# A minibinder for 2-amino-4-hydroxy-6-hydroxymethyldihydropteridine pyrophosphokinase

The target was 2-amino-4-hydroxy-6-hydroxymethyldihydropteridine pyrophosphokinase from Gammaproteobacteria.

Target sequence: MNHAWLGIGSNVDPERNVRYAIDALRTAFPVIELSPLYRSRAVGFEGADFINLVAGVQTAMTPLELRTWLRNLEDNQGRDRGSPKFSNRVIDVDILLYDDTIMNHPDLVLPRPEILRFAHVLRPLADLSPDLAYPGDGRTIAELREWIALDESGLRPIDPGFLAWD

Starting binder sequence: MIFEARLPVVKNGRPYILILQIEPYRVTLRFFDVETKEDALSMSKAYAPGVDLAEFARKMLESFIRMVRMQ

In silico complex, binder last:
Amino acid sequence: MNHAWLGIGSNVDPERNVRYAIDALRTAFPVIELSPLYRSRAVGFEGADFINLVAGVQTAMTPLELRTWLRNLEDNQGRDRGSPKFSNRVIDVDILLYDDTIMNHPDLVLPRPEILRFAHVLRPLADLSPDLAYPGDGRTIAELREWIALDESGLRPIDPGFLAWD
Amino acid sequence: MIFEARLPVVKNGRPYILILQIEPYRVTLRFFDVETKEDALSMSKAYAPGVDLAEFARKMLESFIRMVRMQ
């Protein structure tokens, strides 16, 4: 079994779409943990605010098998294959980390570079797994969060009650 | 470098080299594209002292080959 960290985001009916994706993940991955959830601003285009979180799962899939599975989840939930660029995100589920693996492939780079660039990725990851060593670095996620000091002022913690396990 | 192995491979009519590199505390696998001179896939993992290195590398290679075959 391998441990994967998944970055989850939506800015289209985000409470409903995040809940639907989390329900699908819980069904597929019986061992799953969730970070706190955050509302954040869209990055790189104009759009509604996102809901962002990180999930930790255990899986027997390889990184590329998992990426394919997650792409199918995104496609089934969004079903808009004709709008490839700056579309709003019904749901994104990205692999951030997979064990201590460093991997390069045109469709998947691990550790995902966005971890160290965006507070809406780094903060929920640090909340979930602060003591995890960042692959190839020797520092923990918590240490990197402190050192990089990304601007977290645009992140607002939100009540997870809409996820239906209250 | 502790050990390196190279295996020429042809996939879909295209030449590659599968490279296994074992270093102190790290194993790297590369699927090197001879024509582009870049890795089409690379994967690296750390290993702890005292691990059965042959078994570690074998399991890592199995995972890597599964991913190569997906492409």

Every structure and binding effect described here was computed, not measured.

## Strand 4 and the helix

The first candidate carried M43W on binder strand 4, where Met43 had rested against target Thr101. Our model suggested that the mutation severely hindered recognition of the target, so the starting design remained the reference, the best design so far. No reliable binding pose emerged, perhaps because the rigid indole could not fit where a flexible methionine had.

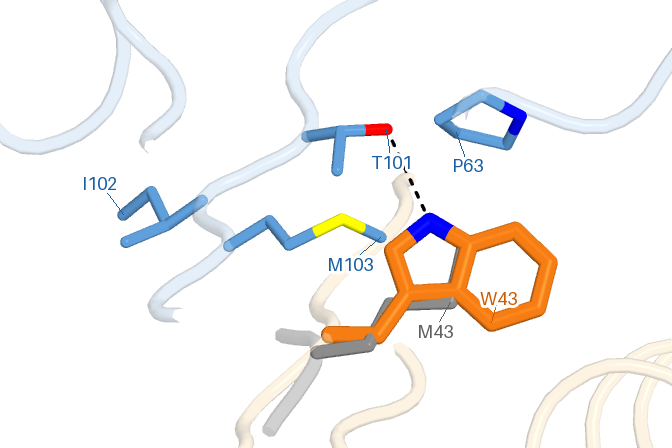
M43W beside target Pro63, Thr101, Ile102 and Met103, with the old side chain gray, the new one orange and target residues blue. In every panel, a dashed line is a polar contact in that particular model; only those that persist from model to model count as bonds in the text.

K45V replaced a strand 4 lysine that had formed salt bridges with target Asp99 and Asp100 and leaned on Thr101. Relative to the reference, predicted affinity was lowered. The binder adopted a different pose, with Val45 against target Leu34 and Pro160, suggesting that the positive charge had helped hold it at the acidic loop.

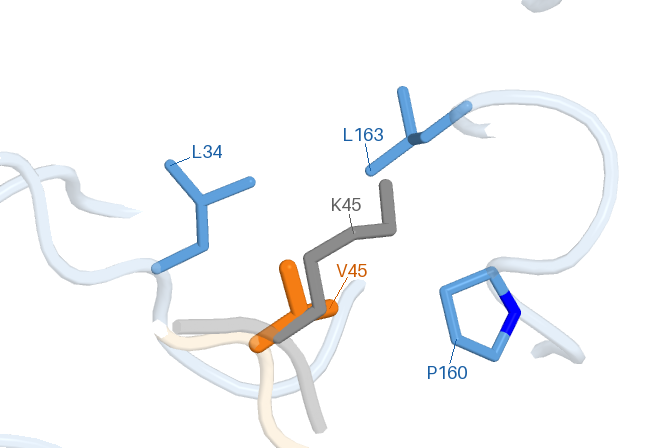
K45V near target Leu34, Pro160 and Leu163, with the old binder laid onto the new pose.

M43Y + M70G changed both the binder methionine on target Thr101 and the helix methionine lying against target Leu64 and Glu65. Modelled binding was greatly diminished. The binder could not be placed with confidence. Tyrosine may have crowded the strand, while glycine removes a side chain and tends to destabilize helices, but the effects were not separated.

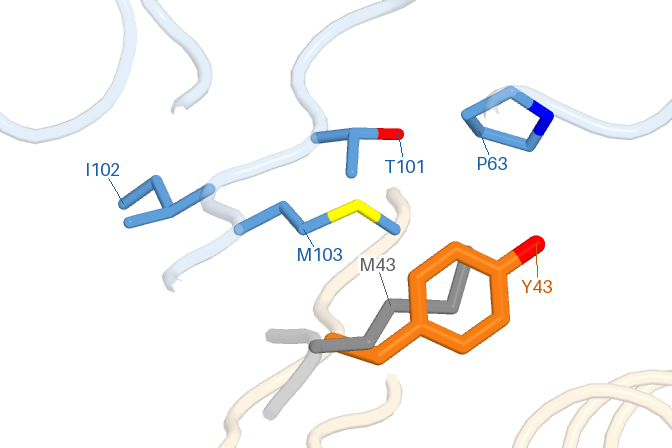
M43Y with target Pro63, Thr101, Ile102 and Met103.

L41I + R66I altered strand residue Leu41, which had contacted target Met103 and His105, and helix residue Arg66, which had lain against target Thr62 and formed a salt bridge with Glu65. In silico, affinity declined steeply relative to the reference. No dependable complex was found. The lost charge, the branching of isoleucine near the backbone, or both could have been responsible.

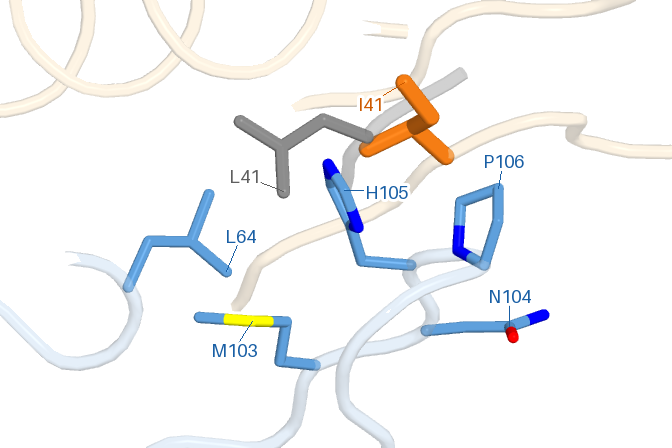
L41I with target Leu64, Met103, Asn104, His105 and Pro106.

## The acidic loop and the helix face

K45R + S63L exchanged the lysine facing target Asp99, Asp100 and Thr101, along with a helix serine that had grazed target Thr62. The predicted complex appeared more stable than the reference, and this candidate took its place. Arg45 lay against target Asp100 and Thr101, keeping a salt bridge only to Asp100, while Leu63 brushed target Asn2, Thr62 and Tyr98. Arginine preserves the charge with a broader surface, and leucine favors helices more than serine does, so either might have helped.

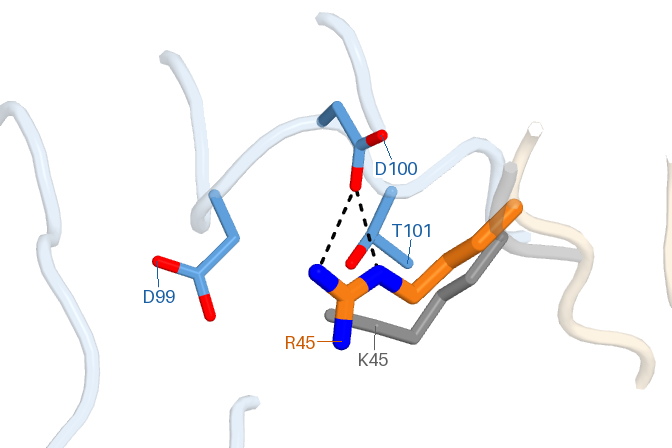
K45R with target Asp99, Asp100 and Thr101.

M70A shortened the helix methionine that had covered target Leu64 and Glu65. Binding after this mutation was predicted to be reduced. Ala70 made no lasting contact with the target, probably because a methyl group could not reach the surface that methionine had covered.

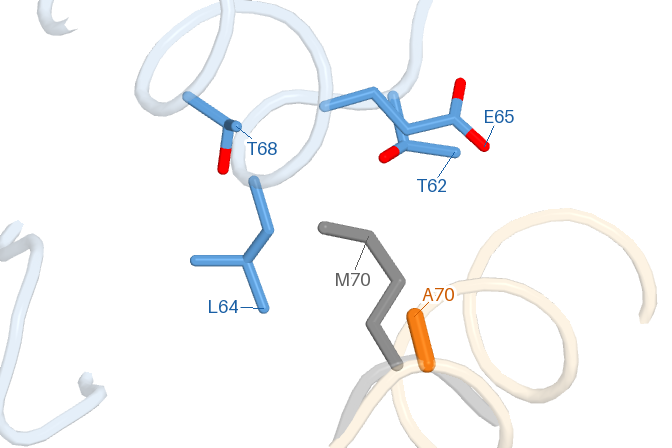
M70A with target Thr62, Leu64, Glu65 and Thr68.

L41I + L63V replaced the binder's Leu41, beside target Met103 and His105, and its Leu63, in light contact with target Asn2, Thr62 and Tyr98. Our model suggested that the pair strongly hindered recognition. The binder's placement became uncertain. Ile41 had now appeared in two large losses, making it a suspect, although valine's poor fit to helices offered another explanation.

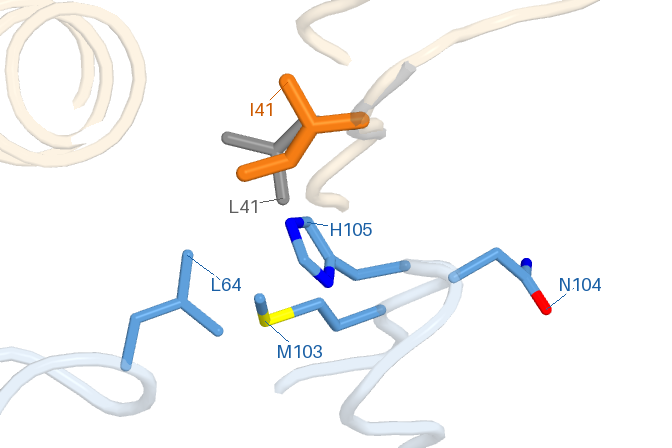
L41I with target Leu64, Met103, Asn104 and His105.

## The strand pairing and the end of the helix

S42T changed a strand 4 serine whose backbone had hydrogen-bonded to that of target Asn104. Computed affinity was neither clearly raised nor lowered, and the reference was kept. Thr42 preserved the pairing and added a hydrogen bond to the Asn104 backbone, while binder Arg45 gained a salt bridge to target Asp99 and a hydrogen bond to Thr101. Threonine suits strands, but these extra contacts brought no evident benefit.

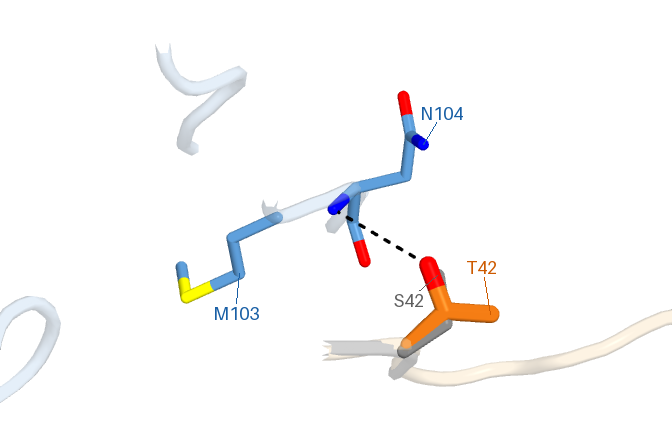
S42T with target Met103 and Asn104.

R66N + M70F altered two helix residues. Arg66 had hydrogen-bonded to the backbone of target Ala60, touched Thr62 and paired with Glu65, while Met70 had covered target Leu64 and Glu65. Predicted binding was sharply diminished. No convincing pose remained. Asparagine lacks arginine's reach and charge, and phenylalanine lacks methionine's flexibility, so either could have disrupted this patch.

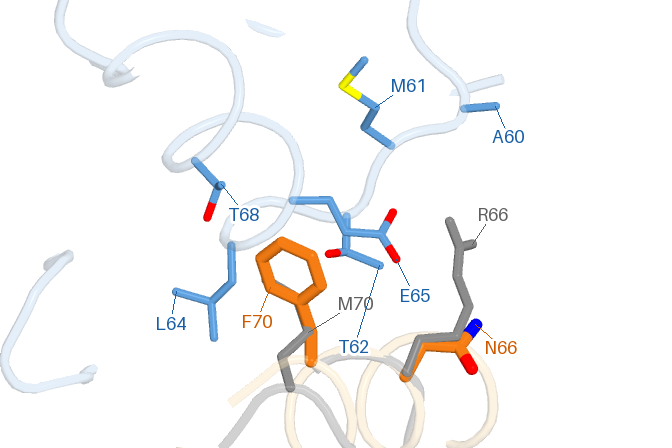
R66N + M70F laid onto the earlier design's pose, near target Ala60, Thr62, Leu64 and Glu65.

S42E + M70A changed the serine paired with target Asn104 and the methionine over target Leu64 and Glu65. In silico, affinity declined relative to the reference. Glu42 kept the backbone pairing and binder Leu63 gained contact with target Pro63, but Ala70 again had no persistent partner. Since M70A alone had fared similarly, it was probably enough to explain the loss.

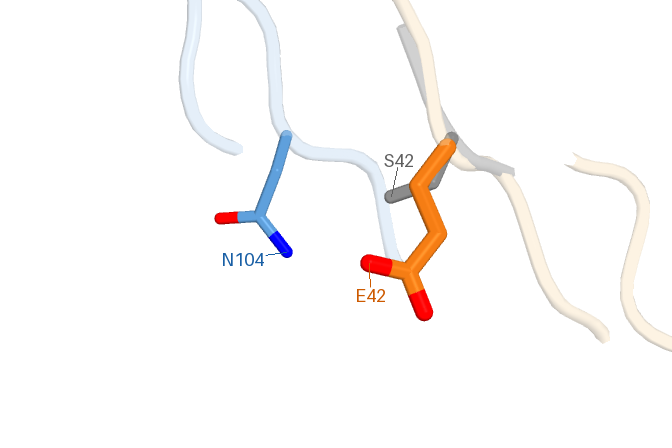
S42E with target Asn104.

S44Q + R66Q replaced strand residue Ser44, paired backbone to backbone with target Ile102, and the arginine spanning target Ala60, Thr62 and Glu65. The modelled complex appeared far less stable than the reference. Its geometry could not be trusted. Glutamine could in principle keep the backbone bond at position 44 but not the salt bridge at 66, although this candidate could not apportion the loss.

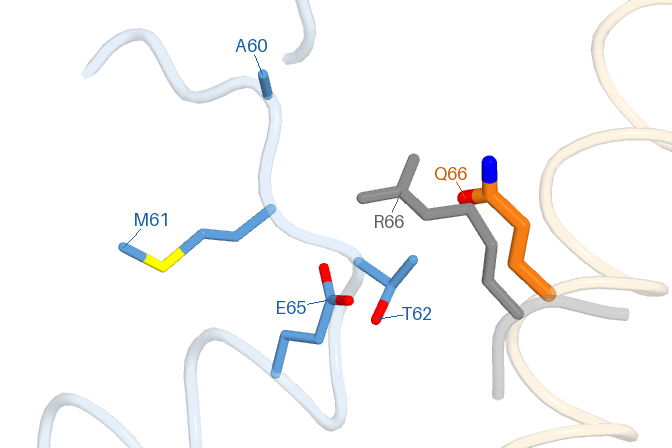
R66Q with target Ala60, Met61, Thr62 and Glu65.

L41F + S42T changed adjacent strand residues, the leucine on target Met103 and His105 and the serine paired with target Asn104. Binding after these mutations was predicted to improve, and the candidate became the reference. Phe41 rested on His105, Thr42 kept the backbone pairing, and binder Arg45 gained the same bonds to target Asp99 and Thr101 as with S42T alone. Because that single mutation had been neutral, the gain likely depended on Phe41, whose flat ring may suit the histidine ring.

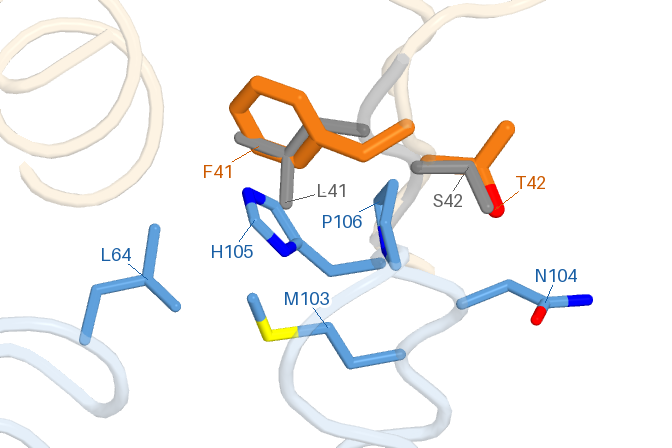
L41F + S42T with target Leu64, Met103, Asn104, His105 and Pro106.

## Strand 1 and the surface around target Thr62 and Thr101

R6Q replaced an arginine on binder strand 1 that had made no sustained contact with the target. Our model suggested that the mutation enhanced recognition, and it was carried forward in the new reference. Gln6 did not steadily engage the target either, so the contacts did not explain the gain.

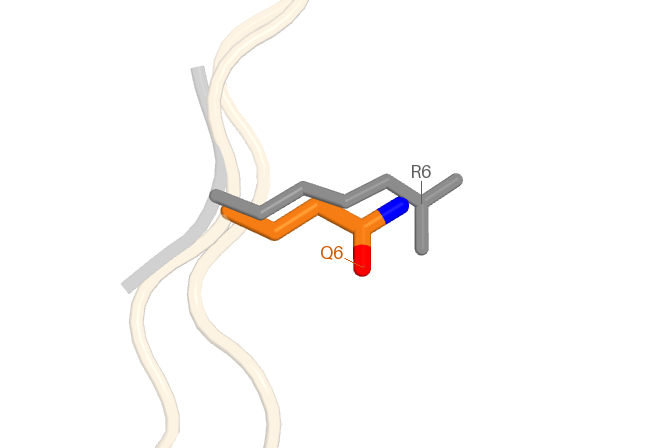
R6Q, with no target residue close enough to be drawn.

M43T + L63F changed the strand methionine on target Thr101 and the helix leucine that had skimmed target Asn2, Thr62 and Tyr98. Relative to the reference, predicted affinity was greatly lowered. Thr43 contacted target Met103 instead, Phe63 pressed more fully against the residues leucine had skimmed, and binder Arg45 lost its salt bridge to target Asp99 and hydrogen bond to Thr101. Either mutation may have shifted the strand at the acidic loop, and closer helix contact did not compensate.

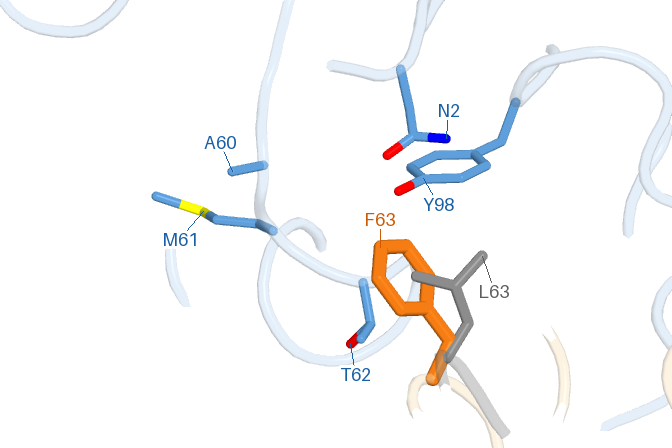
L63F with target Asn2, Ala60, Met61, Thr62 and Tyr98.

M67L altered the helix methionine nestled among target Thr62, Pro63, Leu64 and Met103. Computed binding was drastically diminished. No credible pose was obtained. Since leucine is also hydrophobic and similar in size, the site probably required methionine's slender, unbranched shape.

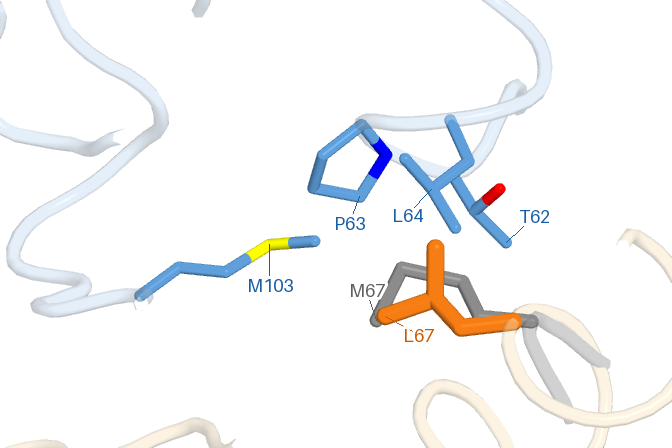
M67L laid onto the earlier design's pose, among target Thr62, Pro63, Leu64 and Met103.

M43Y + R45N replaced the methionine on target Thr101 and the arginine bonded to target Asp99, Asp100 and Thr101. In silico, affinity fell far below that of the reference. Tyr43 still reached Thr101, but Asn45 merely rested against Asp100, without salt bridges. Lost charge pairing was a plausible cause, though Tyr43 had also featured in an earlier large loss.

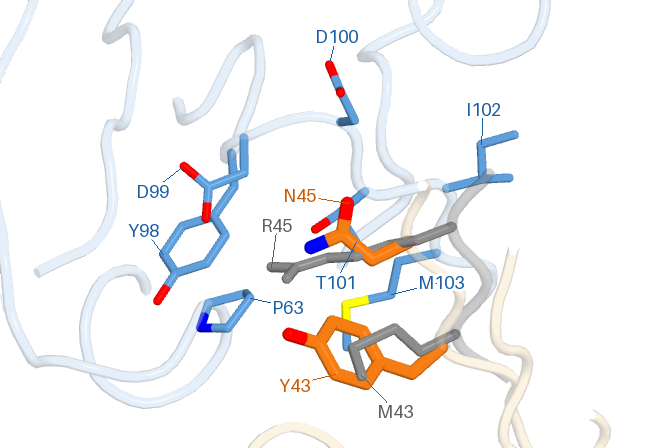
M43Y + R45N with target Asp99, Asp100, Thr101 and their neighbors.

R66Q, this time alone, changed the helix arginine that had engaged the target's Ala60 backbone, Thr62 and Glu65. The predicted complex appeared much less stable than the reference. The binder had no well-defined placement, suggesting that a shorter, neutral side chain could not stand in for arginine. This mutation could thus have accounted for the earlier result with S44Q + R66Q.

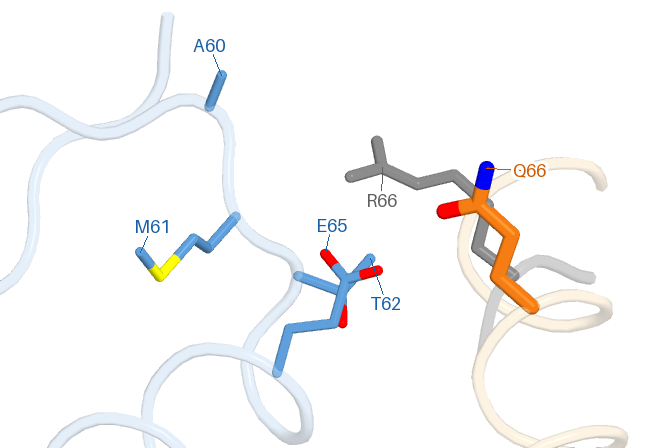
R66Q beside target Ala60, Met61, Thr62 and Glu65.

R45H + M70V exchanged the arginine at target Asp99, Asp100 and Thr101 and the methionine on target Leu64 and Glu65. Binding after these mutations was expected to be greatly reduced. The model settled on no reliable arrangement. Histidine is shorter than arginine and mostly neutral, and valine is short and ill suited to helices, so both patches may have suffered.

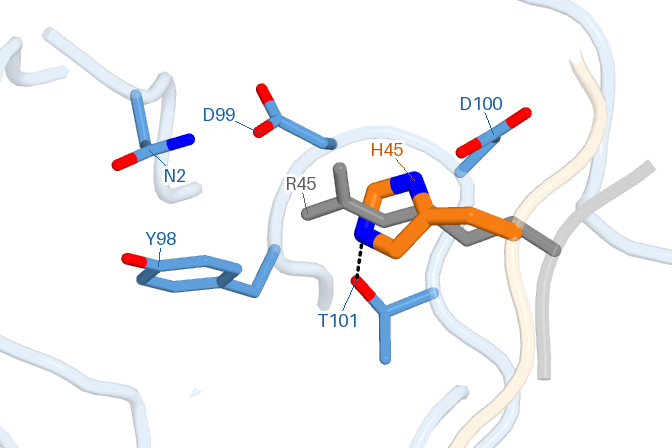
R45H with target Asn2, Tyr98, Asp99, Asp100 and Thr101.

## The whole interface

The best design overall was the reference established by R6Q. It carried R6Q + L41F + S42T + K45R + S63L, had a confidently modelled interface, and was predicted to bind far better than the starting design.

Final binder sequence: MIFEAQLPVVKNGRPYILILQIEPYRVTLRFFDVETKEDAFTMSRAYAPGVDLAEFARKMLELFIRMVRMQ

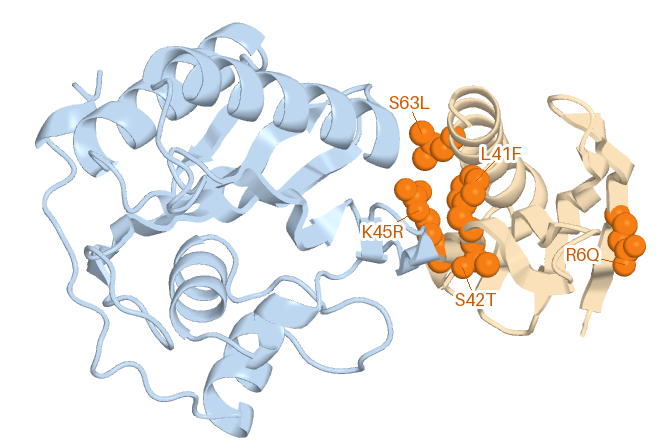
The final complex, with the target pale blue, the binder pale orange and the side chains that differ from the start as orange spheres.

The predictions favored a binder that paired the backbone of its positions 42 and 44 with target Asn104 and Ile102, with either serine or threonine at 42. Along that strand, they preferred an aromatic ring at 41 against target His105, methionine at 43 on target Thr101, and a long, positive side chain at 45 for target Asp99 and Asp100.

On the helix, they favored arginine at 66 for target Glu65, methionine at 67 among target Thr62, Pro63, Leu64 and Met103, and methionine at 70 over target Leu64 and Glu65. Binder Leu63 was retained but never tested alone, and Gln71, which hydrogen-bonded to target His105, was never varied.

The clearest changes to avoid, each predicted to weaken binding by itself, were tryptophan at 43, valine at 45, glutamine at 66, leucine at 67 and alanine at 70. Isoleucine at 41, tyrosine or threonine at 43, and valine or phenylalanine at 63 were suspect only from combinations. Overall, the predictions favored keeping positive charges opposite both acidic patches and flexible methionines on the surface beside them.